Design review of a nanobody against a SUKH-3 immunity protein

The target was a SUKH-3 immunity protein from a toxin-antitoxin system, or possibly one domain of it.

Target sequence: MDRRELRNILLHTGLSPEAFELEDVHEHVPLPPDFWFLRGSSGGRWEIGLYERGVYDVREIHDTEDAACRALHHALTGRPAPS

Starting nanobody (VHH) sequence: EVQLVESGGGLVQPGGSLRLSCAASGFNLFILTTYWVRQAPGKGLEWVSEISLGGRYTKYPDSVKGRFTISRDNAKNTLYLQMNSLRPEDTAVYYCAKGLGGLGIGLFDYRGQGTLVTVSS

A model of the two together, with the target as the first chain:
Amino acid sequence: MDRRELRNILLHTGLSPEAFELEDVHEHVPLPPDFWFLRGSSGGRWEIGLYERGVYDVREIHDTEDAACRALHHALTGRPAPS
Amino acid sequence: EVQLVESGGGLVQPGGSLRLSCAASGFNLFILTTYWVRQAPGKGLEWVSEISLGGRYTKYPDSVKGRFTISRDNAKNTLYLQMNSLRPEDTAVYYCAKGLGGLGIGLFDYRGQGTLVTVSS
């Protein structure tokens, strides 16, 4: 799963487009006040976490985009991502 | 199954206090910003408090600021509203709601059946 697939899945669940940010795929200007994010990090790894009013709080670091996307899907829906 | 259940409402005299609870099941309530909203008889929904998804920030309209306090217990997956110095105009059905990351009241797709608060002498 990549970020484009995740975006499409999450938008079909009825989540506000502003509830999450996916680096390079689904971003807002200006930033919403609060959201979940998924972004690349050093060493080719991937972060997911919370953004609140200017503060990024990284919650998980994953070795692959697929693992991070699946983790964010589970965090937002409480369910495993579709295969 | 995803459910939100509000409780703690009742009849109270002006100047009294109540604590409302909202228990969530089937999902983590605090993955999004959460709200208390109310609907007075014959009126539309009114937002009365907000707590950010990480719990760092709270917000209130002027009509309840200083009297109402939103809080949460992550371990119990439960949202609370402490209402003090209640007035007759606070009479309404109170709902917890799971927001969409914005402050728009018309975007509250996930709410329970509500709990009635009646403030009357």

The site lay across the target's strand residues Asp34 to Trp36 and Leu50 to Glu52, together with loop residues Ser16, Pro33 and Arg53 and a helix carrying Ala75 and Leu76. Numbering is sequential along each chain and follows no antibody scheme. All structures and binding effects described here were computed, and none was measured.

In the starting model, the binder's CDR1 reached target Asp34, Trp36 and Leu76. Its CDR2 surrounded target Glu52 with hydrogen bonds and formed salt bridges to that residue and to target Arg53, while CDR3 rested Leu100 against target Ser16. Every replacement below was made in the binder, on the best design so far.

1. Leu53→Ile with Leu103→Tyr was predicted to be neutral. In CDR2, isoleucine lay against target Asp34, Phe35, Leu50 and Glu52, as leucine had. In CDR3, Tyr103 reached target Pro32 and Pro33, where Leu103 had found no lasting partner. Aromatic rings often sit well on proline, but the added contact brought no net benefit, and the starting design was kept.

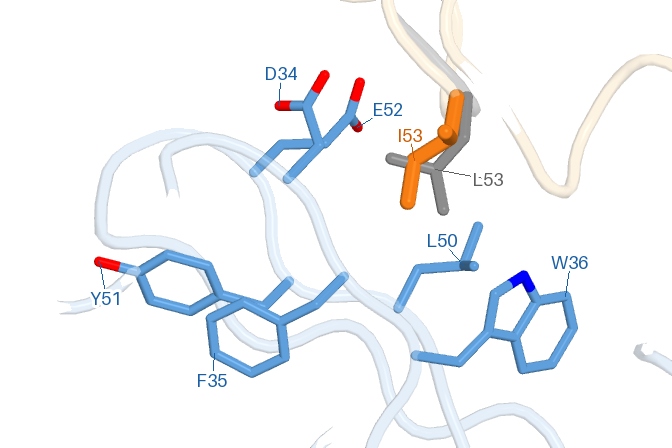
Leu53→Ile near target Asp34, Phe35, Leu50 and Glu52, with the old side chain gray, the new one orange and target residues blue. Only one of the repeated predictions is pictured each time, with dashes for its possible hydrogen bonds; the text follows the consensus of the predictions, so the two can differ.

2. Tyr57→Asp gave a predicted loss. This CDR2 tyrosine had rested on target Glu52 and Arg53, and without it the binder could not be placed reliably. Aspartate removed a broad ring and would have brought negative charge near target Glu52, either of which could have outweighed any attraction to the neighboring arginine.

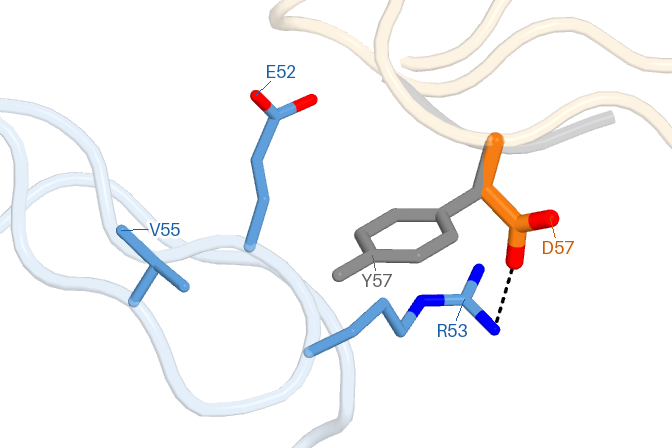
Tyr57→Asp beside target Glu52, Arg53 and Val55.

3. Asn28→Arg with Gly102→Phe left predicted binding about unchanged. In CDR1, Arg28 gained a hydrogen bond to the backbone of target Ala75, whereas asparagine had made no consistent contact. In CDR3, position 102 exchanged a glancing contact with target Glu18 for one with Pro33. The new bond did not lift the pair, which was set aside.

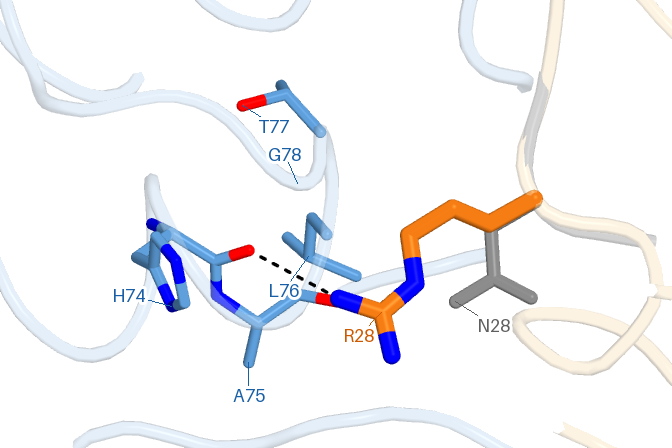
Asn28→Arg near target His74 to Gly78, with the old binder laid onto the new pose.

4. Ser52→Arg, Leu53→Asn and Gly55→Arg together were predicted to be deleterious. Binder Ser52 and the backbone of Gly55 had hydrogen-bonded to target Glu52, and Leu53 had covered target Phe35 and Leu50. No dependable binding mode emerged. Although arginine complements glutamate in charge, such long side chains may have crowded the CDR2 turn, and asparagine probably suited the nonpolar patch poorly.

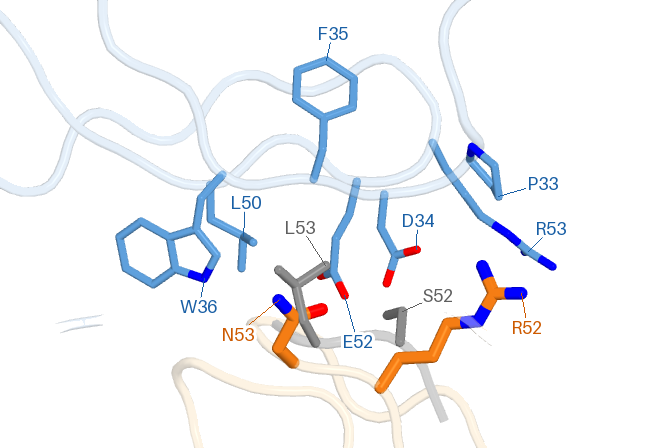
Leu53→Asn and Ser52→Arg among target Asp34, Phe35, Leu50 and Glu52.

5. Leu53→Ile alone was predicted to be neutral. Isoleucine stayed against target Asp34, Phe35 and Leu50, though it no longer leaned on Glu52. The patch appeared to accept either branching pattern in a hydrophobic side chain of this size. The starting design remained the best design so far.

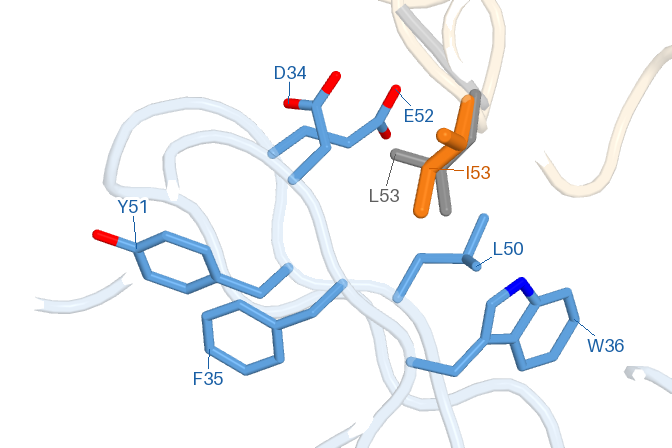
Leu53→Ile against target Asp34, Phe35 and Leu50.

6. A predicted loss followed Leu53→Tyr with Gly55→Leu. The model could not settle on a position for the binder, leaving the former contacts with target Phe35, Leu50 and Glu52 in doubt. Tyrosine may have been too large for leucine's place, or the turn may have needed glycine's flexibility to present its backbone to target Glu52. The two effects were not separated.

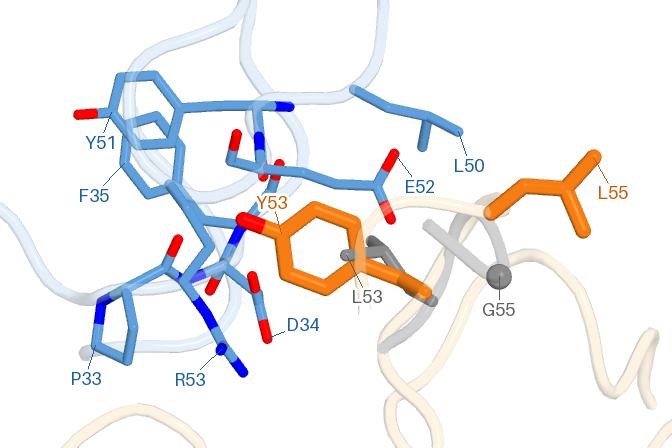
Leu53→Tyr and Gly55→Leu laid onto the earlier design's pose, near target Phe35, Leu50 and Glu52.

7. Leu32→Tyr made no appreciable difference to predicted binding. The CDR1 leucine had only grazed target Ala19, whereas tyrosine lay against target Leu15, and binder Phe30 also settled onto target Trp36. There seemed to be room for the larger ring, but the extra contacts yielded no advantage and the design was not adopted.

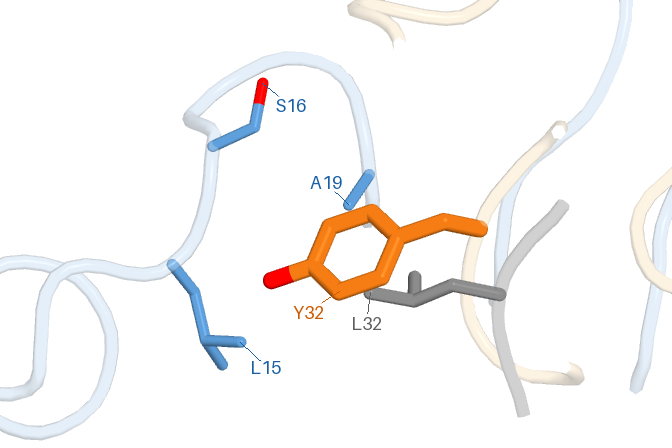
Leu32→Tyr near target Leu15, Ser16 and Ala19.

8. Ile31→Leu was predicted to be deleterious. Ile31 in CDR1 had rested its side chain on target Leu76 and hydrogen-bonded through its backbone to target Trp36; with leucine, the binder's placement became uncertain. Since the two residues match in size and are similarly hydrophobic, shape was the likely cause. Branching at the beta carbon, next to the backbone, may have helped set both the packing and the loop conformation.

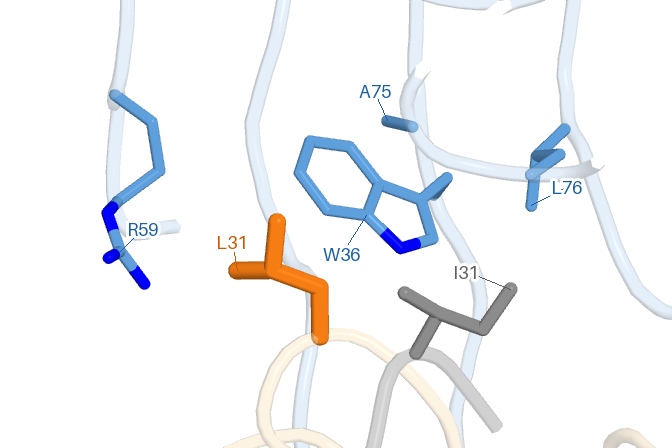
Ile31→Leu beside target Trp36, Ala75 and Leu76.

9. Combining Leu32→Tyr, Leu53→Ile and Gly102→Phe produced a predicted gain. Tyr32 lightly met target Leu15 and Ser16 instead of Ala19, Ile53 kept leucine's partners, and Phe102 skimmed target Pro33 instead of Glu18. Binder Leu100 also gained contact with target Ala19. Each replacement had appeared in a neutral design, so small effects may have added up, though these modest contact changes did not clearly explain the result. All three were carried forward in the new best design so far.

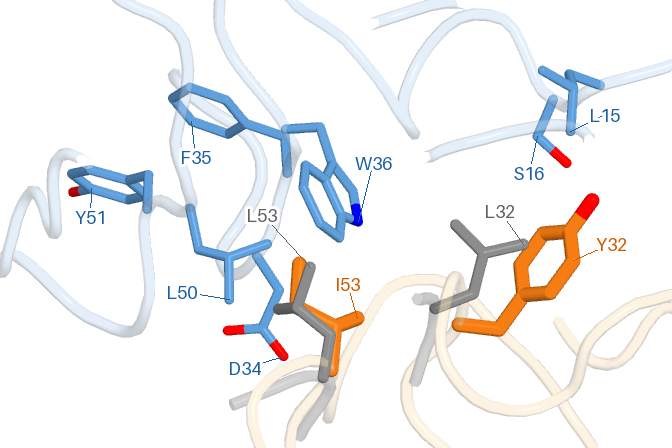
Leu53→Ile and Leu32→Tyr with target Leu15, Ser16, Phe35 and Leu50.

10. Phe30→Asn with Ile31→Val was predicted to be strongly beneficial. Phe30 had only brushed target Trp36 and Ala75, whereas Asn30 formed a backbone hydrogen bond to that tryptophan. Val31 kept both the beta branch and the contact with target Leu76. The smaller side chains may have let CDR1 seat better, even though binder Leu100 left target Ser16 and Ala19. Neither replacement could be credited alone, and both were carried forward.

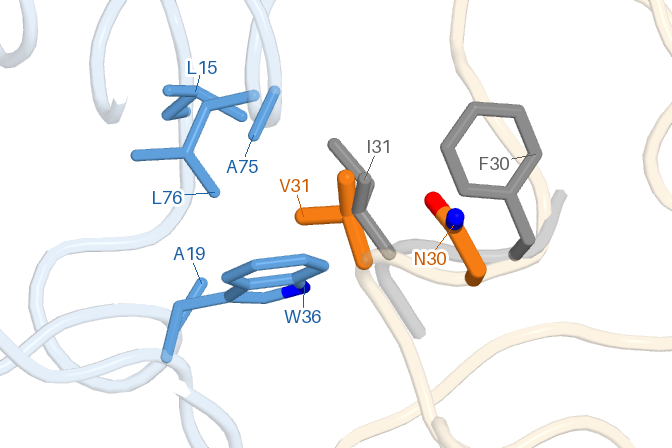
Ile31→Val and Phe30→Asn near target Trp36, Ala75 and Leu76.

11. Val31→Lys, Tyr32→Ala and Gly101→Val brought a large predicted loss. In the best design so far, Val31 lay on target Leu76, Tyr32 hydrogen-bonded to the backbone of target Ser16, and Gly101 in CDR3 just reached target Pro33. The new complex could not be modelled with confidence. Placing a charge against leucine and removing the tyrosine's bond were both plausible causes.

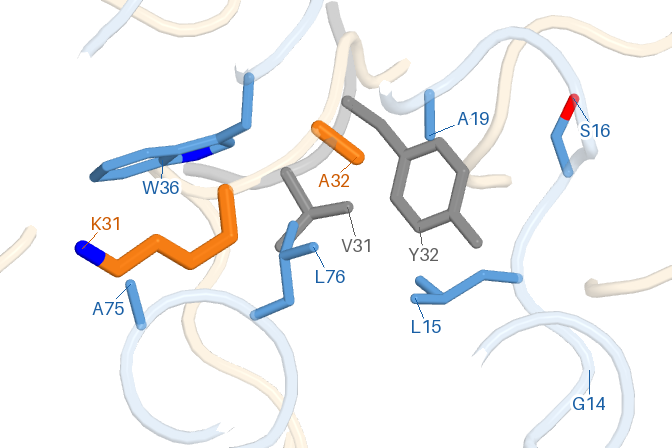
Val31→Lys and Tyr32→Ala with target Ser16, Trp36 and Leu76.

12. On its own, Leu103→Tyr was predicted to be neutral. Leucine had made no persistent contact, and tyrosine merely grazed target Pro33. In keeping with design 1, this CDR3 position seemed too peripheral for the ring to matter, and leucine was retained.

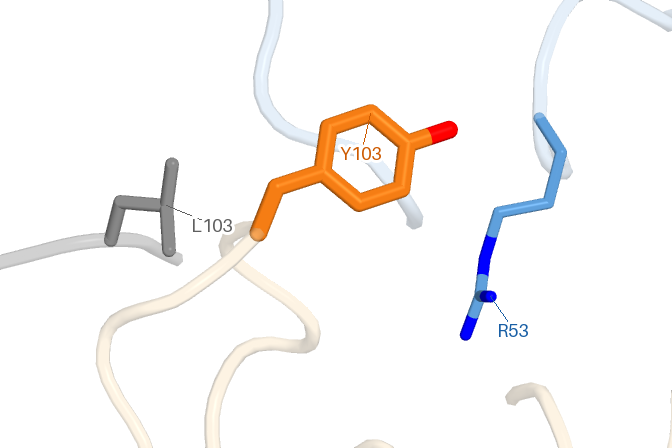
Leu103→Tyr and target Arg53, with the old binder laid onto the new pose.

13. Tyr32→Phe, Ile53→Asn and Gly54→Ser were together predicted to be strongly deleterious. No trustworthy arrangement was found, so any cause had to be inferred from the old contacts. Phenylalanine lacked a hydroxyl for the bond to target Ser16, and asparagine offered a polar amide to target Phe35 and Leu50. Serine may also have strained the turn where the backbone of Gly54 had bonded to target Glu52.

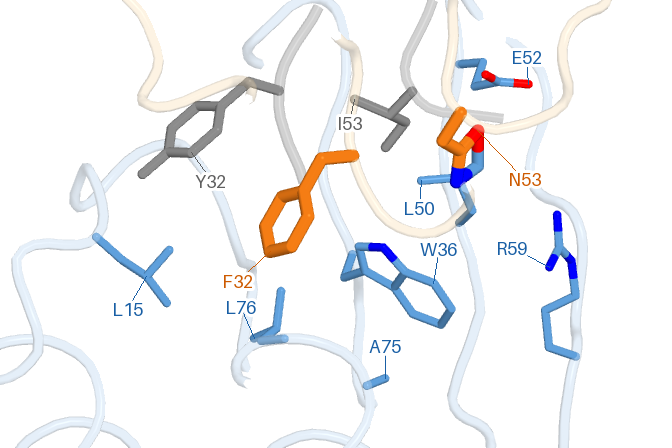
Ile53→Asn and Tyr32→Phe with target Leu15, Trp36, Leu50 and Glu52.

14. A large predicted loss came with Gly55→Tyr and Leu100→His. Tyr55 kept the backbone hydrogen bond to target Glu52, while His100 retained leucine's contact with target Glu18 and added Ala19. The contacts therefore did not explain the outcome. Strain from replacing a CDR2 glycine was one possibility, but a cost from the more polar histidine could not be excluded.

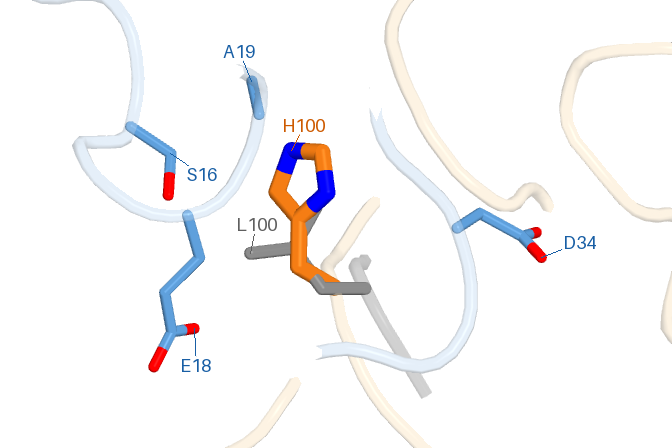
Leu100→His near target Ser16, Glu18 and Ala19.

15. The prediction for Ser52→Tyr, Ile53→Asp and Ile105→Pro was strongly deleterious. Ser52 had fitted against target Glu52 and Ile53 against target Asp34, Phe35, Leu50 and Glu52, while Ile105 in CDR3 had no regular partner. The binder now lacked a well-defined position. Tyrosine may have been too bulky, aspartate repelled by the target's acidic residues, or CDR3 distorted by proline.

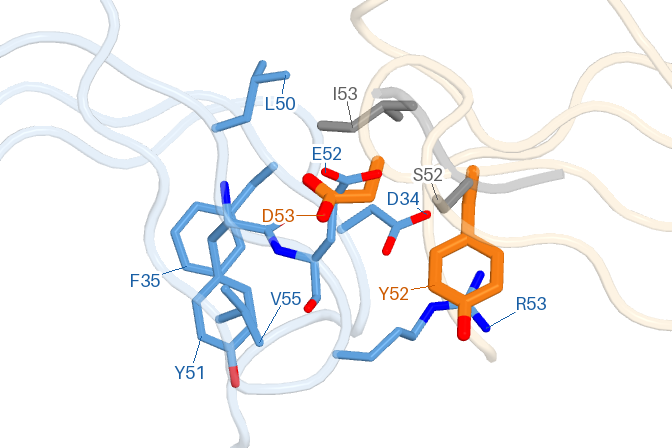
Ile53→Asp and Ser52→Tyr laid onto the earlier design's pose, near target Asp34, Phe35 and Glu52.

16. Ser52→Glu with Gly101→Asn gave a large predicted loss. The serine had hydrogen-bonded to target Glu52, and the glycine had lightly met target Pro33; afterward, the binding geometry was unresolved. Exchanging a small hydrogen-bond donor for a longer acid beside the target's glutamate was the more obvious liability, although lost flexibility in CDR3 may have contributed.

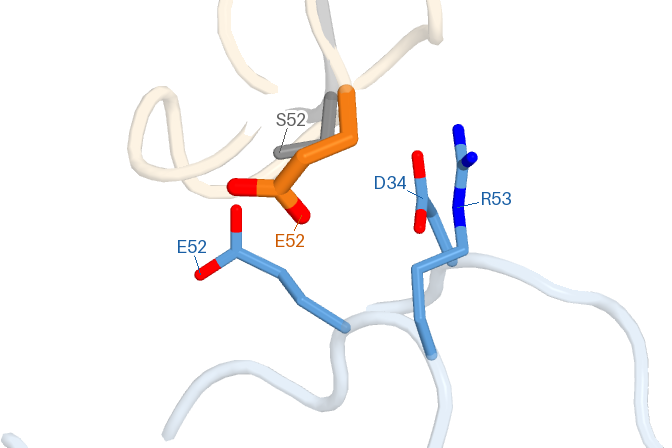
Ser52→Glu laid onto the earlier design's pose, beside target Asp34, Glu52 and Arg53.

17. Asn28→Arg alone was predicted to be beneficial. Asparagine had only skirted target Ala75 to Gly78. Arginine hydrogen-bonded to the backbone of target Ala75 and lay along Thr77 and Gly78. Its reach and positive charge probably suited the exposed carbonyls at the end of this helix. The same bond had appeared without a gain in design 3, so its value may have depended on the surrounding replacements. This became the best design so far.

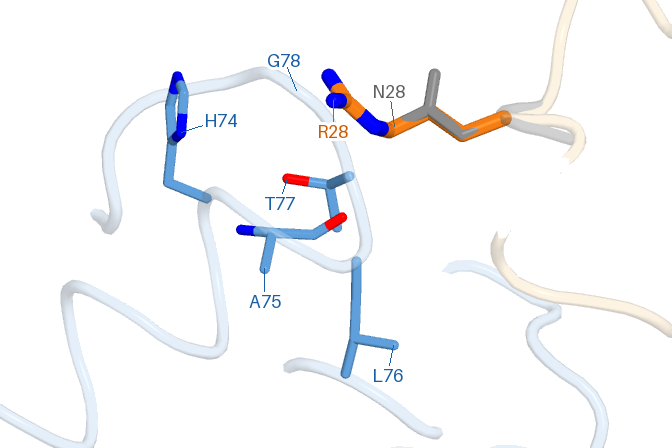
Asn28→Arg beside target Ala75, Thr77 and Gly78.

18. Val31→Ile, Tyr32→Arg and Gly101→Met led to a large predicted loss. Ile31 still rested on target Leu76, and Arg32 lay against target Ser16 and Ala19 but lacked tyrosine's hydrogen bond. Met101 gave up glycine's faint contact with target Pro33. Binder Arg28 also lost its bond to target Ala75, suggesting that the disturbance had spread along CDR1.

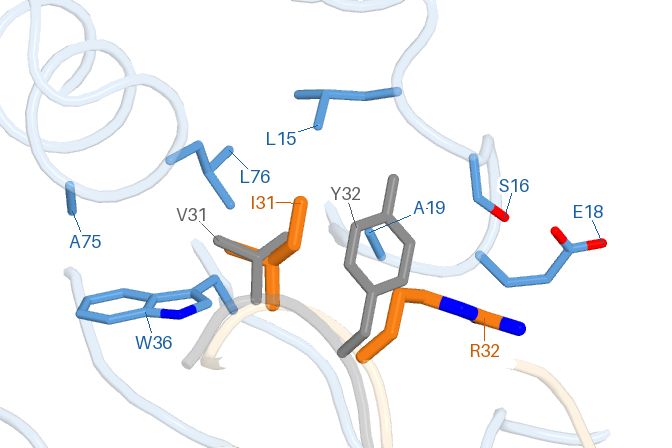
Val31→Ile and Tyr32→Arg among target Ser16, Ala19, Ala75 and Leu76.

19. Ser52→Asp with Ile53→Pro was predicted to be strongly deleterious. Ser52 had bonded to target Glu52, and Ile53 had bonded through its backbone to target Asp34 while covering Phe35 and Leu50. The modelling yielded no convincing complex. Aspartate probably faced repulsion from the target's acids, and proline, which has no backbone NH, may have disrupted the bonding and shape of the turn.

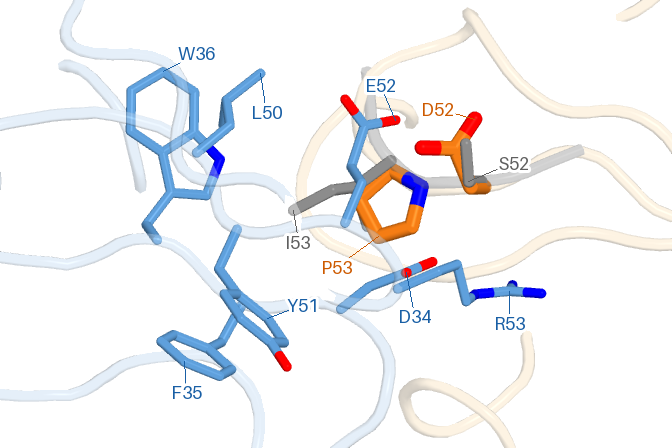
Ile53→Pro and Ser52→Asp laid onto the earlier design's pose, near target Asp34, Phe35, Leu50 and Glu52.

Design 17 was the best overall, carrying Asn28→Arg, Phe30→Asn, Ile31→Val, Leu32→Tyr, Leu53→Ile and Gly102→Phe. It showed a large predicted gain over the start, with an interface modelled at moderate confidence.

Final sequence: EVQLVESGGGLVQPGGSLRLSCAASGFRLNVYTTYWVRQAPGKGLEWVSEISIGGRYTKYPDSVKGRFTISRDNAKNTLYLQMNSLRPEDTAVYYCAKGLGFLGIGLFDYRGQGTLVTVSS

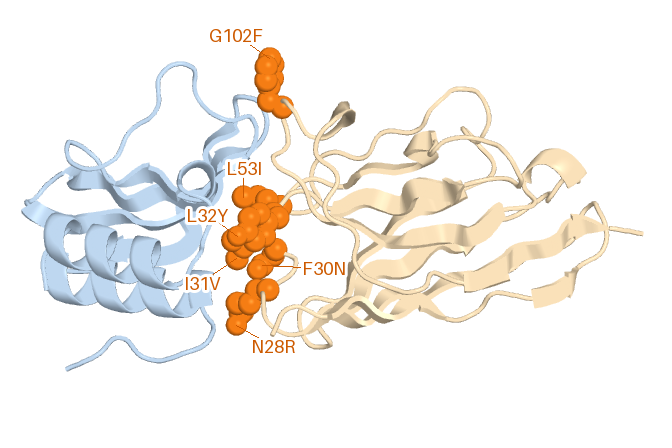
The whole final complex, with the target pale blue, the binder pale orange and side chains that differ from the start as orange spheres.

The predictions favored an interface carried by CDR1 and CDR2. In CDR1, they favored arginine at 28 to reach the target backbone at Ala75, and tyrosine at 32 to bond to the target backbone at Ser16. Between these, Asn30 and Val31 were favored as a pair, providing a backbone bond to target Trp36 and a compact, beta-branched hydrophobic side chain on target Leu76.

In CDR2, the predictions favored preserving the arrangement around target Glu52: a small donor at Ser52, glycines at 54 and 55, a positive charge at Arg56 and the ring of Tyr57. Binder position 53 suited isoleucine or leucine against target Phe35 and Leu50. Binder Thr33 bonded to target Asp34 and binder Glu50 paired with target Arg53, but these two, like Arg56, were never varied. Neither was binder Lys59, whose positive charge lay close to that of target Arg53.

The changes to avoid were leucine at binder position 31 and aspartate at 57, each predicted to be deleterious alone. Designs with several replacements argued less directly against bulky or acidic residues at 52, polar residues or proline at 53, side chains at 54 or 55, charge at 31 and removal of Tyr32. CDR3 tolerated aromatic residues at 102 and 103 without a separately demonstrated benefit, so the predictions gave priority to a close-fitting CDR1 and an uncrowded CDR2 turn around target Glu52.